Replacements in a minibinder against a DUF5753 domain-containing protein

The starting design is a 76-residue minibinder that lays its first strand alongside a strand of its target, a DUF5753 domain-containing protein. All structures and binding effects described here are inferred by computation, not observed in experiments.

Target sequence: MTREELSRSTGSSHEWQGSRSLRHAGLESKQNELAELERSSTEFRYLLPSMVTGLLATPEYVRASLAGTPGDQSKAVAKKLERQAVLHDTSKQFTFILTEQAVRWPYLPPASMAAQTDKLTSVSRLPSVRLGVIPLRGHMPVAPLNTFTVYDTRMATVETRSGVMVLRDQHDVAACLAEFATYEGYALFGEEARRQLGAWGQQFHS

Starting binder: MLSKYALIFGNLILEPVDDNRFRVITEEEEKIRTLDEVNEILKERGIPFELKLKFSDDEITITVDEISGEKFKLRK

In silico complex, binder last:
Amino acid sequence: MTREELSRSTGSSHEWQGSRSLRHAGLESKQNELAELERSSTEFRYLLPSMVTGLLATPEYVRASLAGTPGDQSKAVAKKLERQAVLHDTSKQFTFILTEQAVRWPYLPPASMAAQTDKLTSVSRLPSVRLGVIPLRGHMPVAPLNTFTVYDTRMATVETRSGVMVLRDQHDVAACLAEFATYEGYALFGEEARRQLGAWGQQFHS
Amino acid sequence: MLSKYALIFGNLILEPVDDNRFRVITEEEEKIRTLDEVNEILKERGIPFELKLKFSDDEITITVDEISGEKFKLRK
Repeated sequence: MTREELSRSTGSSHEWQGSRSLRHAGLESKQNELAELERSSTEFRYLLPSMVTGLLATPEYVRASLAGTPGDQSKAVAKKLERQAVLHDTSKQFTFILTEQAVRWPYLPPASMAAQTDKLTSVSRLPSVRLGVIPLRGHMPVAPLNTFTVYDTRMATVETRSGVMVLRDQHDVAACLAEFATYEGYALFGEEARRQLGAWGQQFHS
Repeated sequence: MLSKYALIFGNLILEPVDDNRFRVITEEEEKIRTLDEVNEILKERGIPFELKLKFSDDEITITVDEISGEKFKLRK
């Protein structure tokens, strides 16, 4: 796996690449099938327990998330930023749930983390975006272990340190949807979420 | 067609076939390989872990990272 392949597989919500330039019996077909499932999906659910995903990230945050990859990452950064345009597609609906850890982990210097937090607030106002945050308070008898994304009711992807598990079995996708609904119950949305983001952002300014 | 389960590492796709074998799909080929061969491919590609399999009546558990304990459960 090349450095770019690892970077794509570790970034949540990354588009699946069609392999039009590759002449392989199986790889191009599988990549195209994944890309088509993503393109044709209209409802996206992201559980983000540890970091901000590329769809929500500032350029500085994207660069930091790619810093462990050798070489010039300018094209990969630009491609991740270009994908953010999908959040303006009114035919699609995105639900993102971020834990307090995902928002507050200091990947960047304080001013840049504050800017990242401000971007989450701004993105939360987009008509295609429903953004929830889970603060560390009260009693929560479940622990979100992995970043996962559910595409409509047809597919889920689960991120690991080194790769992505793709789940298409109906029972496994339904389990992901049920788990996501559980975290929705603990999350703040709307103005409550934006107030919480504002408070966390102020902590970076201090 | 993608199977019910796949592990994806960029342009390397692994689809479980049975208790010891994966369909391995790359830029150059699609071939059925054993777990040991898959782990050699991961090593050659610089992927810093080793897959391990455990089997039960209804599930295959794939351990992806020994230190973190990351695991996937697949229905048989």

Binder Lys4, Ala6 and Ile8 form backbone hydrogen bonds with target Arg168, Val166 and Val164, respectively. Binder Leu7, Phe72 and Leu74 gather around target Met165, while binder Ile13 and Ile25 rest on a target helix at Leu27 and Lys30. Salt bridges join binder Lys4, Glu15 and Asp65 to target Asp169, Lys30 and Arg161, respectively. Each mutant carries one binder replacement and is compared with the current lead, initially this design.

1. Problem: In predicted binding, is the Glu70Ser mutant an improvement or a regression over the current lead? Solution: Neither; it performs on par. Binder Glu70, in strand 7, rests against target Thr160, whereas the shorter serine only grazes target Asn146. The contact seems dispensable in this design, and the current lead is unchanged.

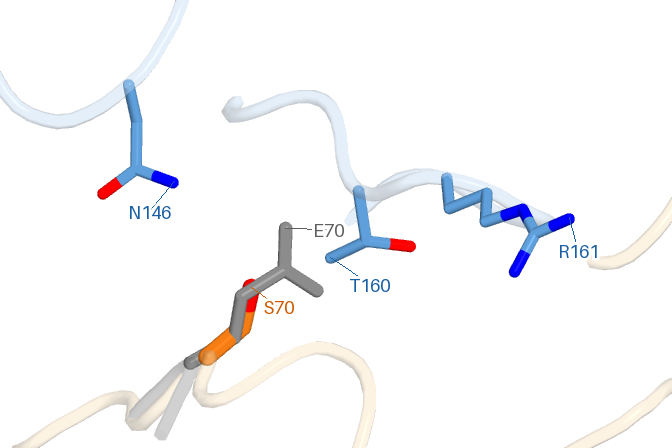
Glu70Ser is shown with the old side chain in gray, the new one in orange, and target Asn146, Thr160 and Arg161 in blue. Here and below, any dashes link polar atoms that lie close in one sampled model; the text follows the consensus of the predictions, so the two can differ.

2. Problem: Is the interaction with the target likely to be reinforced by Ile25Met? Solution: No, it is likely left as is. In binder strand 3, both side chains cover target Gly26, Leu27 and Lys30, suggesting that either nonpolar shape serves. Added contacts, from binder Ala6 to target Val166 and binder Glu30 to target Gly26, bring no clear benefit, and isoleucine stays.

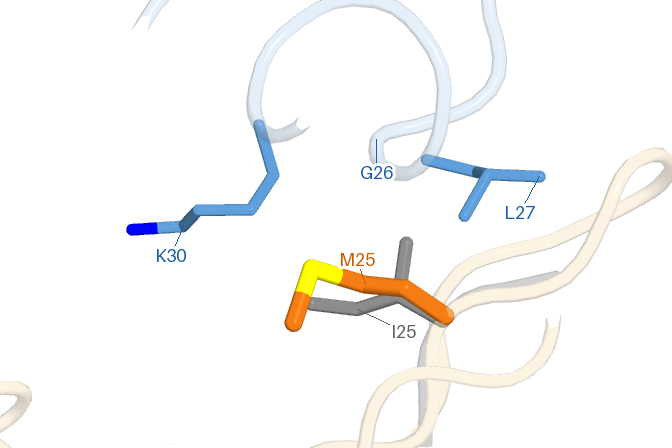
Ile25Met is shown with target Gly26, Leu27 and Lys30.

3. Problem: Does Phe49Ala reduce predicted binding to the target? Solution: No, it increases it. The binder's loop residue Phe49 leans on target Ser162, which alanine scarcely reaches. However, binder Pro48 now meets that serine, and binder Ile62 and Leu74 gain contacts with target Met165 and Leu167, respectively. Removing a bulky ring beside a small polar residue may let the surrounding surfaces settle together. This mutant becomes the current lead.

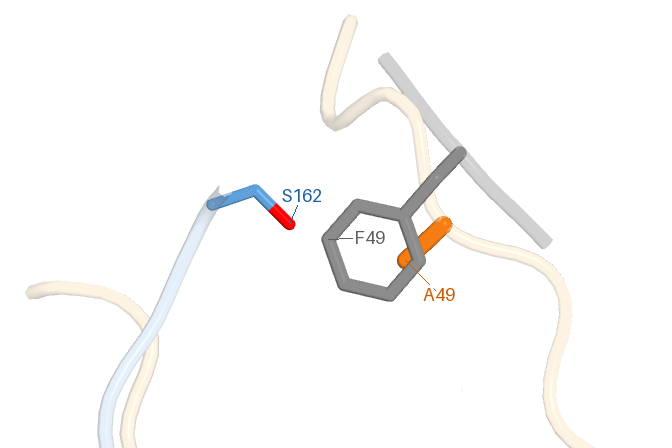
Phe49Ala is shown with target Ser162.

4. Problem: Pick the word for the Lys71Glu mutant's predicted binding: stronger or weaker? Solution: Neither; about equal. Neither side chain at this strand 7 position keeps hold of the target, which may explain why charge reversal is tolerated. Binder Glu27 gains a backbone hydrogen bond with target His24, but the replacement is not kept.

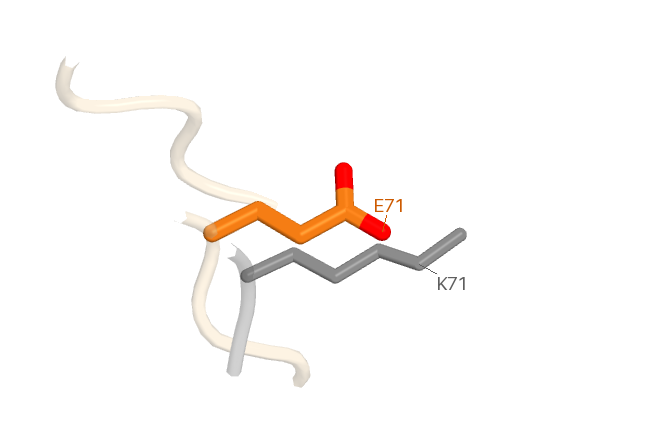
Lys71Glu is shown with no target residue near enough to draw.

5. Problem: Is Arg33Leu expected to be bad news for binding? Solution: No, neither good nor bad. In binder strand 4, neither the charged arginine nor the nonpolar leucine makes lasting contact with the target. Binder Leu2 stops resting on target Arg168 at no evident cost, and the current lead stands.

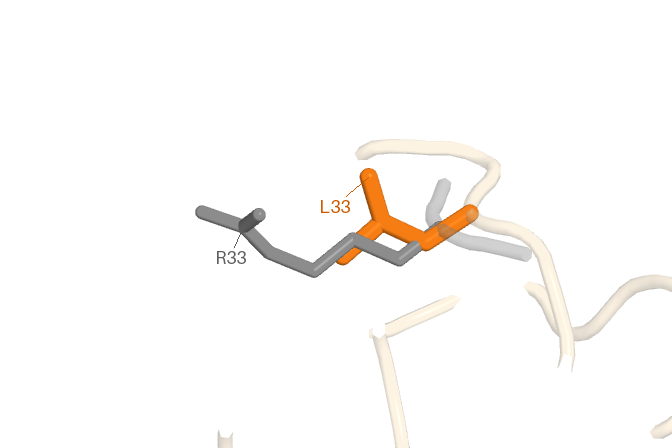
Arg33Leu is shown with no target residue within drawing range.

6. Problem: What is the computed verdict on Pro48Val? Solution: Neutral. The binder's loop proline sits against target Ser162, while valine engages that residue through a backbone hydrogen bond. Binder Leu74 also loses touch with target Met165. The gains and losses may offset one another, and proline stays.

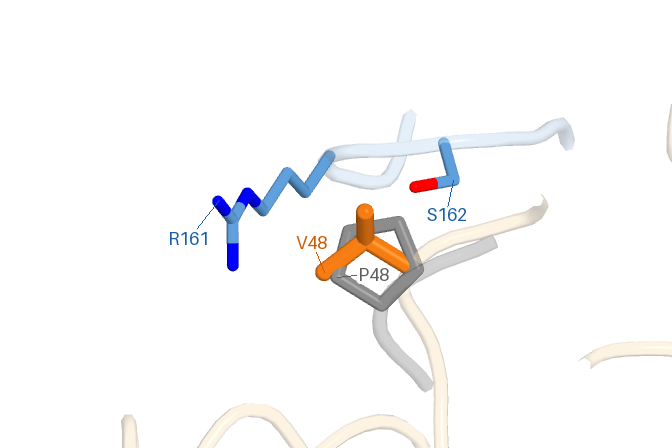
Pro48Val is shown with target Arg161 and Ser162.

7. Problem: Is the Glu27Gln mutant's modelled binding an improvement or a regression? Solution: Neither; it matches the current lead. Both versions of this binder loop residue lie against target Leu27. Their shapes are similar, so the contact probably does not depend on the negative charge. Glutamate is retained.

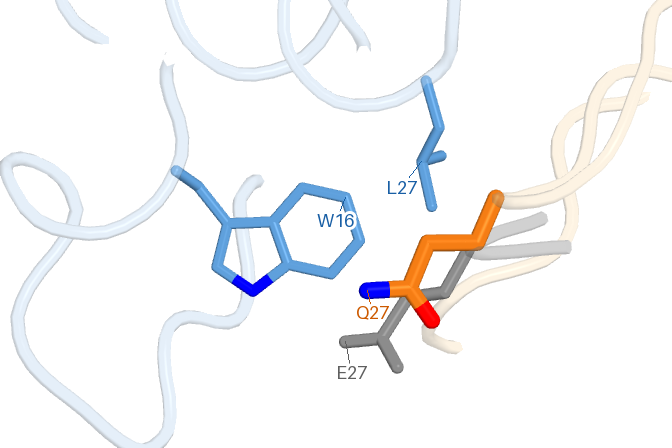
Glu27Gln is shown with target Trp16 and Leu27.

8. Problem: Is Asn11Asp likely to reinforce the interaction? Solution: No, it likely makes little difference. Binder Asn11, in a loop, touches target Leu27 and hydrogen-bonds to target Gln31. Aspartate, also a hydrogen-bond acceptor, keeps the bond but gives up the leucine contact. The replacement is not carried forward.

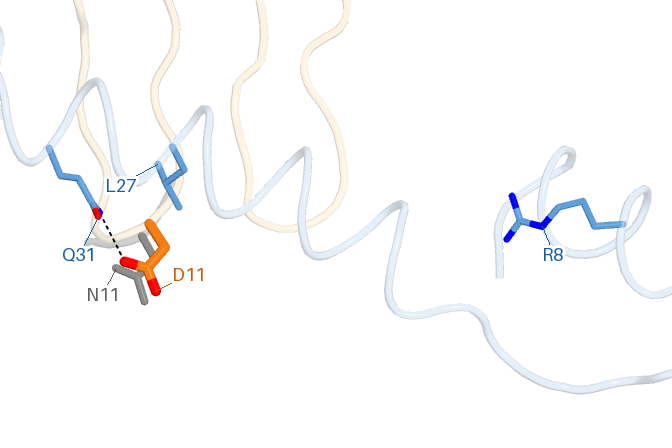
Asn11Asp is shown with target Arg8, Leu27 and Gln31.

9. Problem: Does Ile8Lys reduce computed binding? Solution: No, it is predicted to hold. This strand 1 position keeps its backbone bond to target Val164, while its packing shifts from target Val166 to Leu34, plausibly through lysine's long hydrocarbon stem. Binder Glu30 gains a salt bridge to target Lys30, perhaps offsetting lost links from binder Met1, Leu2 and Asn11 to target Lys30, Arg168 and Gln31, respectively. Isoleucine stays.

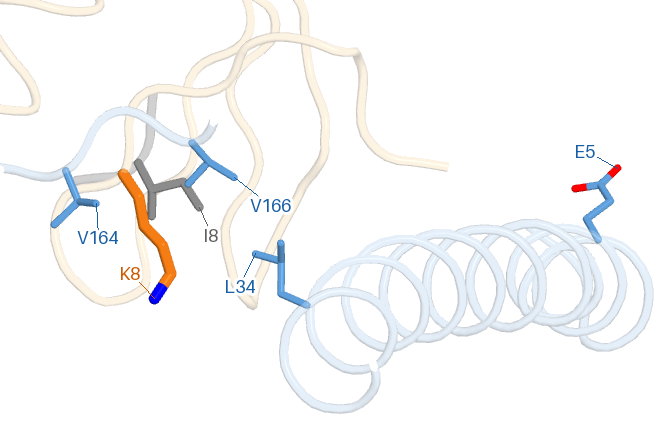
Ile8Lys is shown with target Glu5, Leu34, Val164 and Val166.

10. Problem: Which word fits the Val64Leu mutant's predicted binding, stronger or weaker? Solution: Stronger. Valine in binder strand 6 only brushes target Thr160, whereas leucine settles against it, probably because the extra carbon spans a gap. Binder Pro48 gains a backbone hydrogen bond with target Ser162, and binder Phe72 reaches target Asn146. These gains apparently outweigh lost packing of binder Leu2, Tyr5 and Ile62 against target Glu33, Asp169 and Met165, respectively. The current lead becomes Phe49Ala+Val64Leu.

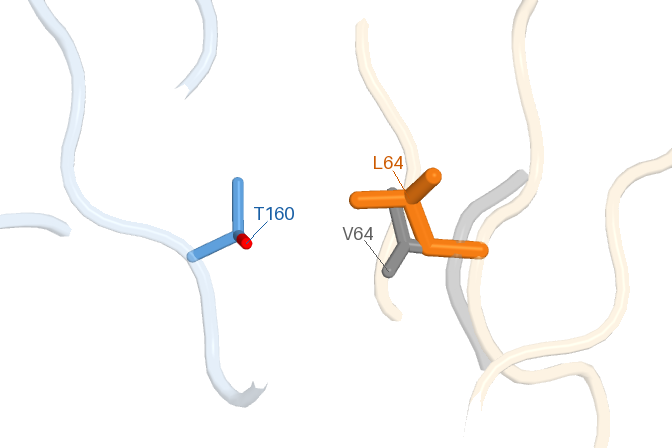
Val64Leu is shown with target Thr160.

11. Problem: Is Phe72Leu bad news for predicted binding? Solution: Yes, it is bad news. The ring in binder strand 7 spans target Asn146, Val158, Thr160 and Met165, but leucine reaches only Thr160 and Met165. This patch seems to need the broader aromatic surface. New contacts from binder Tyr5 to target Leu167, Asp169 and Asp172 do not compensate, and phenylalanine stays.

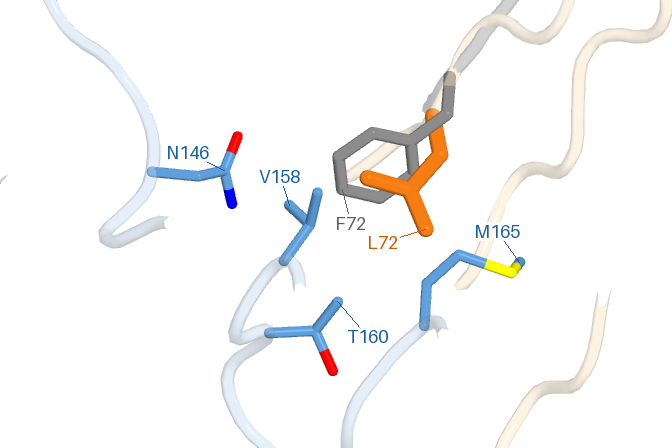
Phe72Leu is shown with target Asn146, Val158, Thr160 and Met165.

12. Problem: What is the predicted verdict on Glu70Val? Solution: Detrimental. In the current lead, binder Glu70 lies against target Thr160 and Arg161 and hydrogen-bonds to the arginine's backbone. Valine's nonpolar side chain keeps only the threonine contact. Binder Phe72 also parts from target Asn146, and binder Leu74 from target Leu167 and Asp172. Serine's earlier tolerance may reflect its polarity, or the absence of that hydrogen bond in the starting design. Glutamate stays.

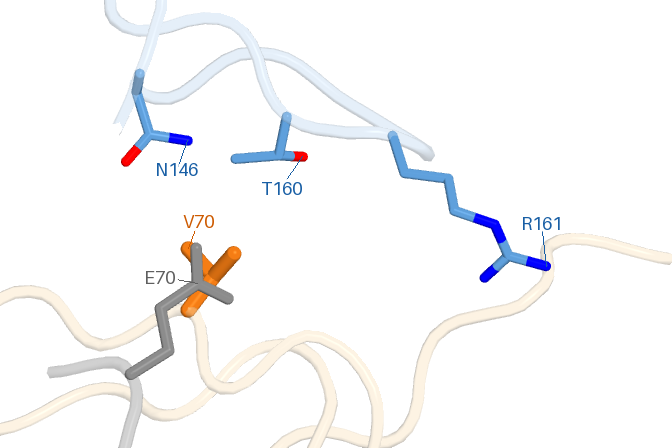
Glu70Val is shown with target Asn146, Thr160 and Arg161.

13. Problem: For computed binding, is Glu70Pro an improvement or a regression? Solution: A large regression. Proline keeps none of glutamate's contacts with target Thr160 and Arg161. Lacking a backbone amide hydrogen, it may also distort strand 7. The binder shifts, and its Pro48, Asp65 and Phe72 lose interactions with target Ser162, Arg161 and Asn146, respectively. Despite new contacts at binder Leu2 and Tyr5, the mutant is dropped.

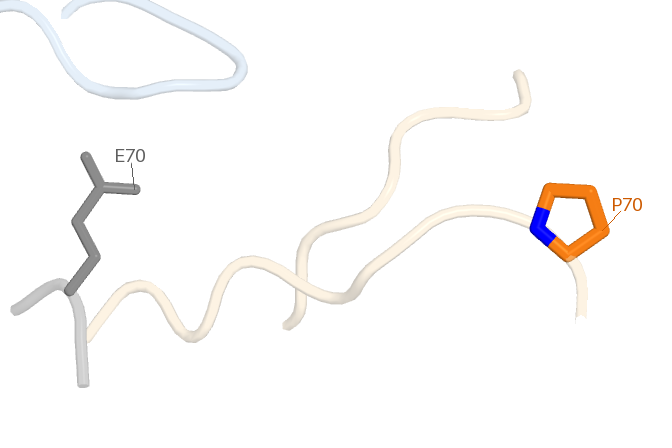
Glu70Pro is shown with the old binder overlaid on the new pose and no target residue near enough to draw.

14. Problem: Is the interaction likely to be reinforced by Lys4Asp? Solution: No, it is likely undermined. The binder's loop residue Lys4 forms a salt bridge with target Asp169 and backbone bonds with target Arg168 and Asp169. Of these, aspartate keeps only the arginine bond, and it sets a negative charge against target Asp169. Trading attraction for repulsion is the probable cause, and lysine stays.

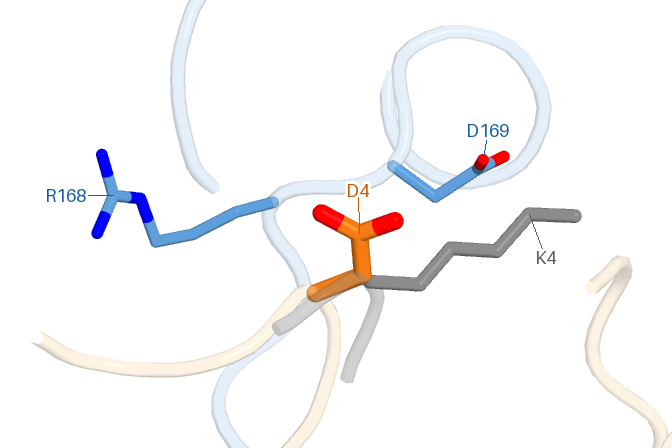
Lys4Asp is shown with target Arg168 and Asp169.

15. Problem: Does Leu74Lys reduce modelled binding? Solution: Yes, it reduces it greatly. Leucine in binder strand 7 nestles against target Met165, Leu167 and Asp172, while lysine finds no lasting partner. A charged group probably suits this largely nonpolar patch poorly, even with an aspartate nearby. The pose shifts, separating binder Pro48 from target Ser162 and breaking the salt bridge from binder Asp65 to target Arg161. New contacts at binder Tyr5 and Glu66 do not rescue it, and leucine stays.

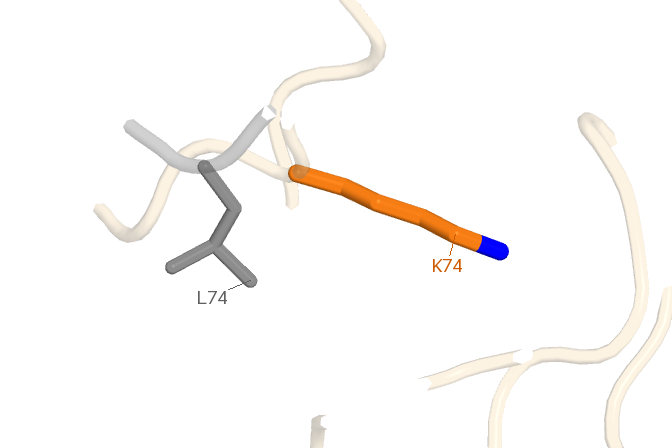
Leu74Lys is shown with the old binder overlaid on the new pose and no target residue within drawing range.

16. Problem: Pick the word for the Leu14Ile mutant's expected binding: stronger or weaker? Solution: Stronger. Neither side chain at this strand 2 position stays in contact with the target, so direct contacts do not explain the result. Neighboring binder Ile13 gains packing against target Lys30. Isoleucine favors strand conformations and might steady this segment, though that is conjecture. The replacement joins the current lead.

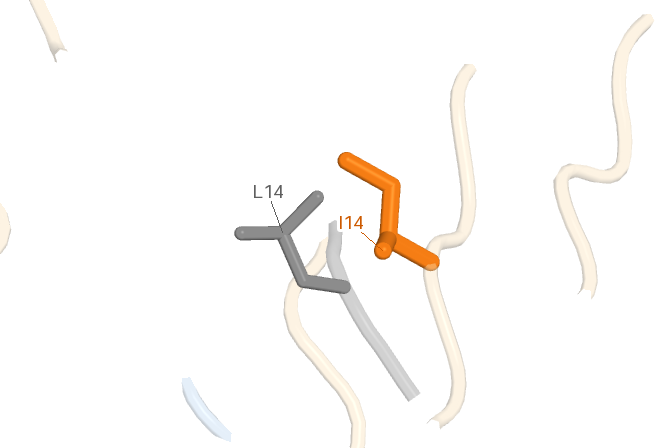
Leu14Ile is shown with no target residue close enough to include.

17. Problem: Would Ala6Ser be bad news for predicted binding? Solution: No, neither good nor bad. Serine in binder strand 1 preserves alanine's backbone bond with target Val166, adds packing against it, and hydrogen-bonds to target Arg168. Binder Ser3 also gains a backbone bond with that arginine. The new polar bonds may merely replace bonds to water, and alanine stays.

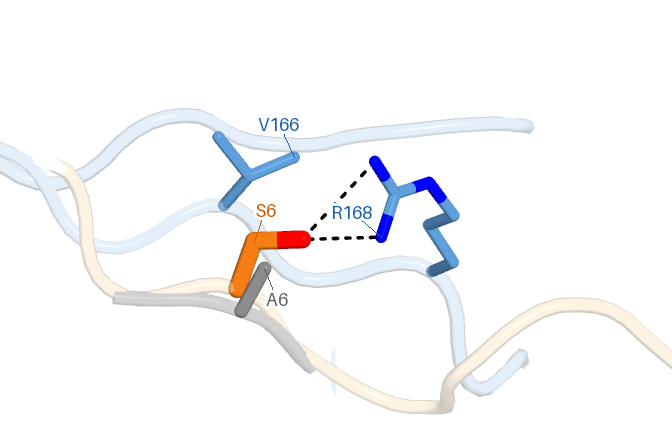
Ala6Ser is shown with target Val166 and Arg168.

The best design overall is Leu14Ile+Phe49Ala+Val64Leu. Its predicted binding is far better than that of the starting design, and its interface is modelled with confidence.

Final binder: MLSKYALIFGNLIIEPVDDNRFRVITEEEEKIRTLDEVNEILKERGIPAELKLKFSDDEITITLDEISGEKFKLRK

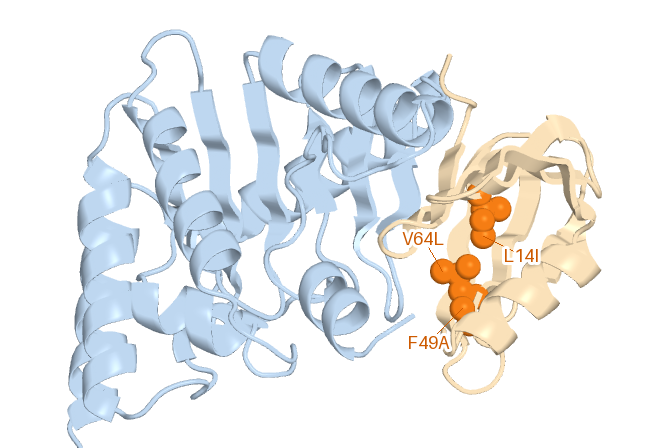
The final complex is shown with the target in pale blue, the binder in pale orange, and the Leu14Ile+Phe49Ala+Val64Leu side chains as orange spheres.

The predictions favor a binder that pairs its backbone at positions 4, 6 and 8 with the target stretch from Val164 to Asp169 and covers the adjoining nonpolar surface. That cover calls for a broad aromatic ring at binder position 72, a hydrophobic leucine at 74, and leucine's reach at 64 toward target Thr160. Around it, they favor a positive binder residue at 4 facing target Asp169, and glutamate at binder position 70 bonding to the backbone of target Arg161. A small alanine at binder position 49 and isoleucine at 14 also help, apparently indirectly, while binder positions 6, 8, 11, 25, 27, 33, 48 and 71 tolerate the replacements tried without clear gain.

In the binder, the predictions argue against a negative charge at 4, a bulky ring at 49, valine at 70 and shrinking the ring at 72 to leucine, and most strongly against proline at 70 or lysine at 74.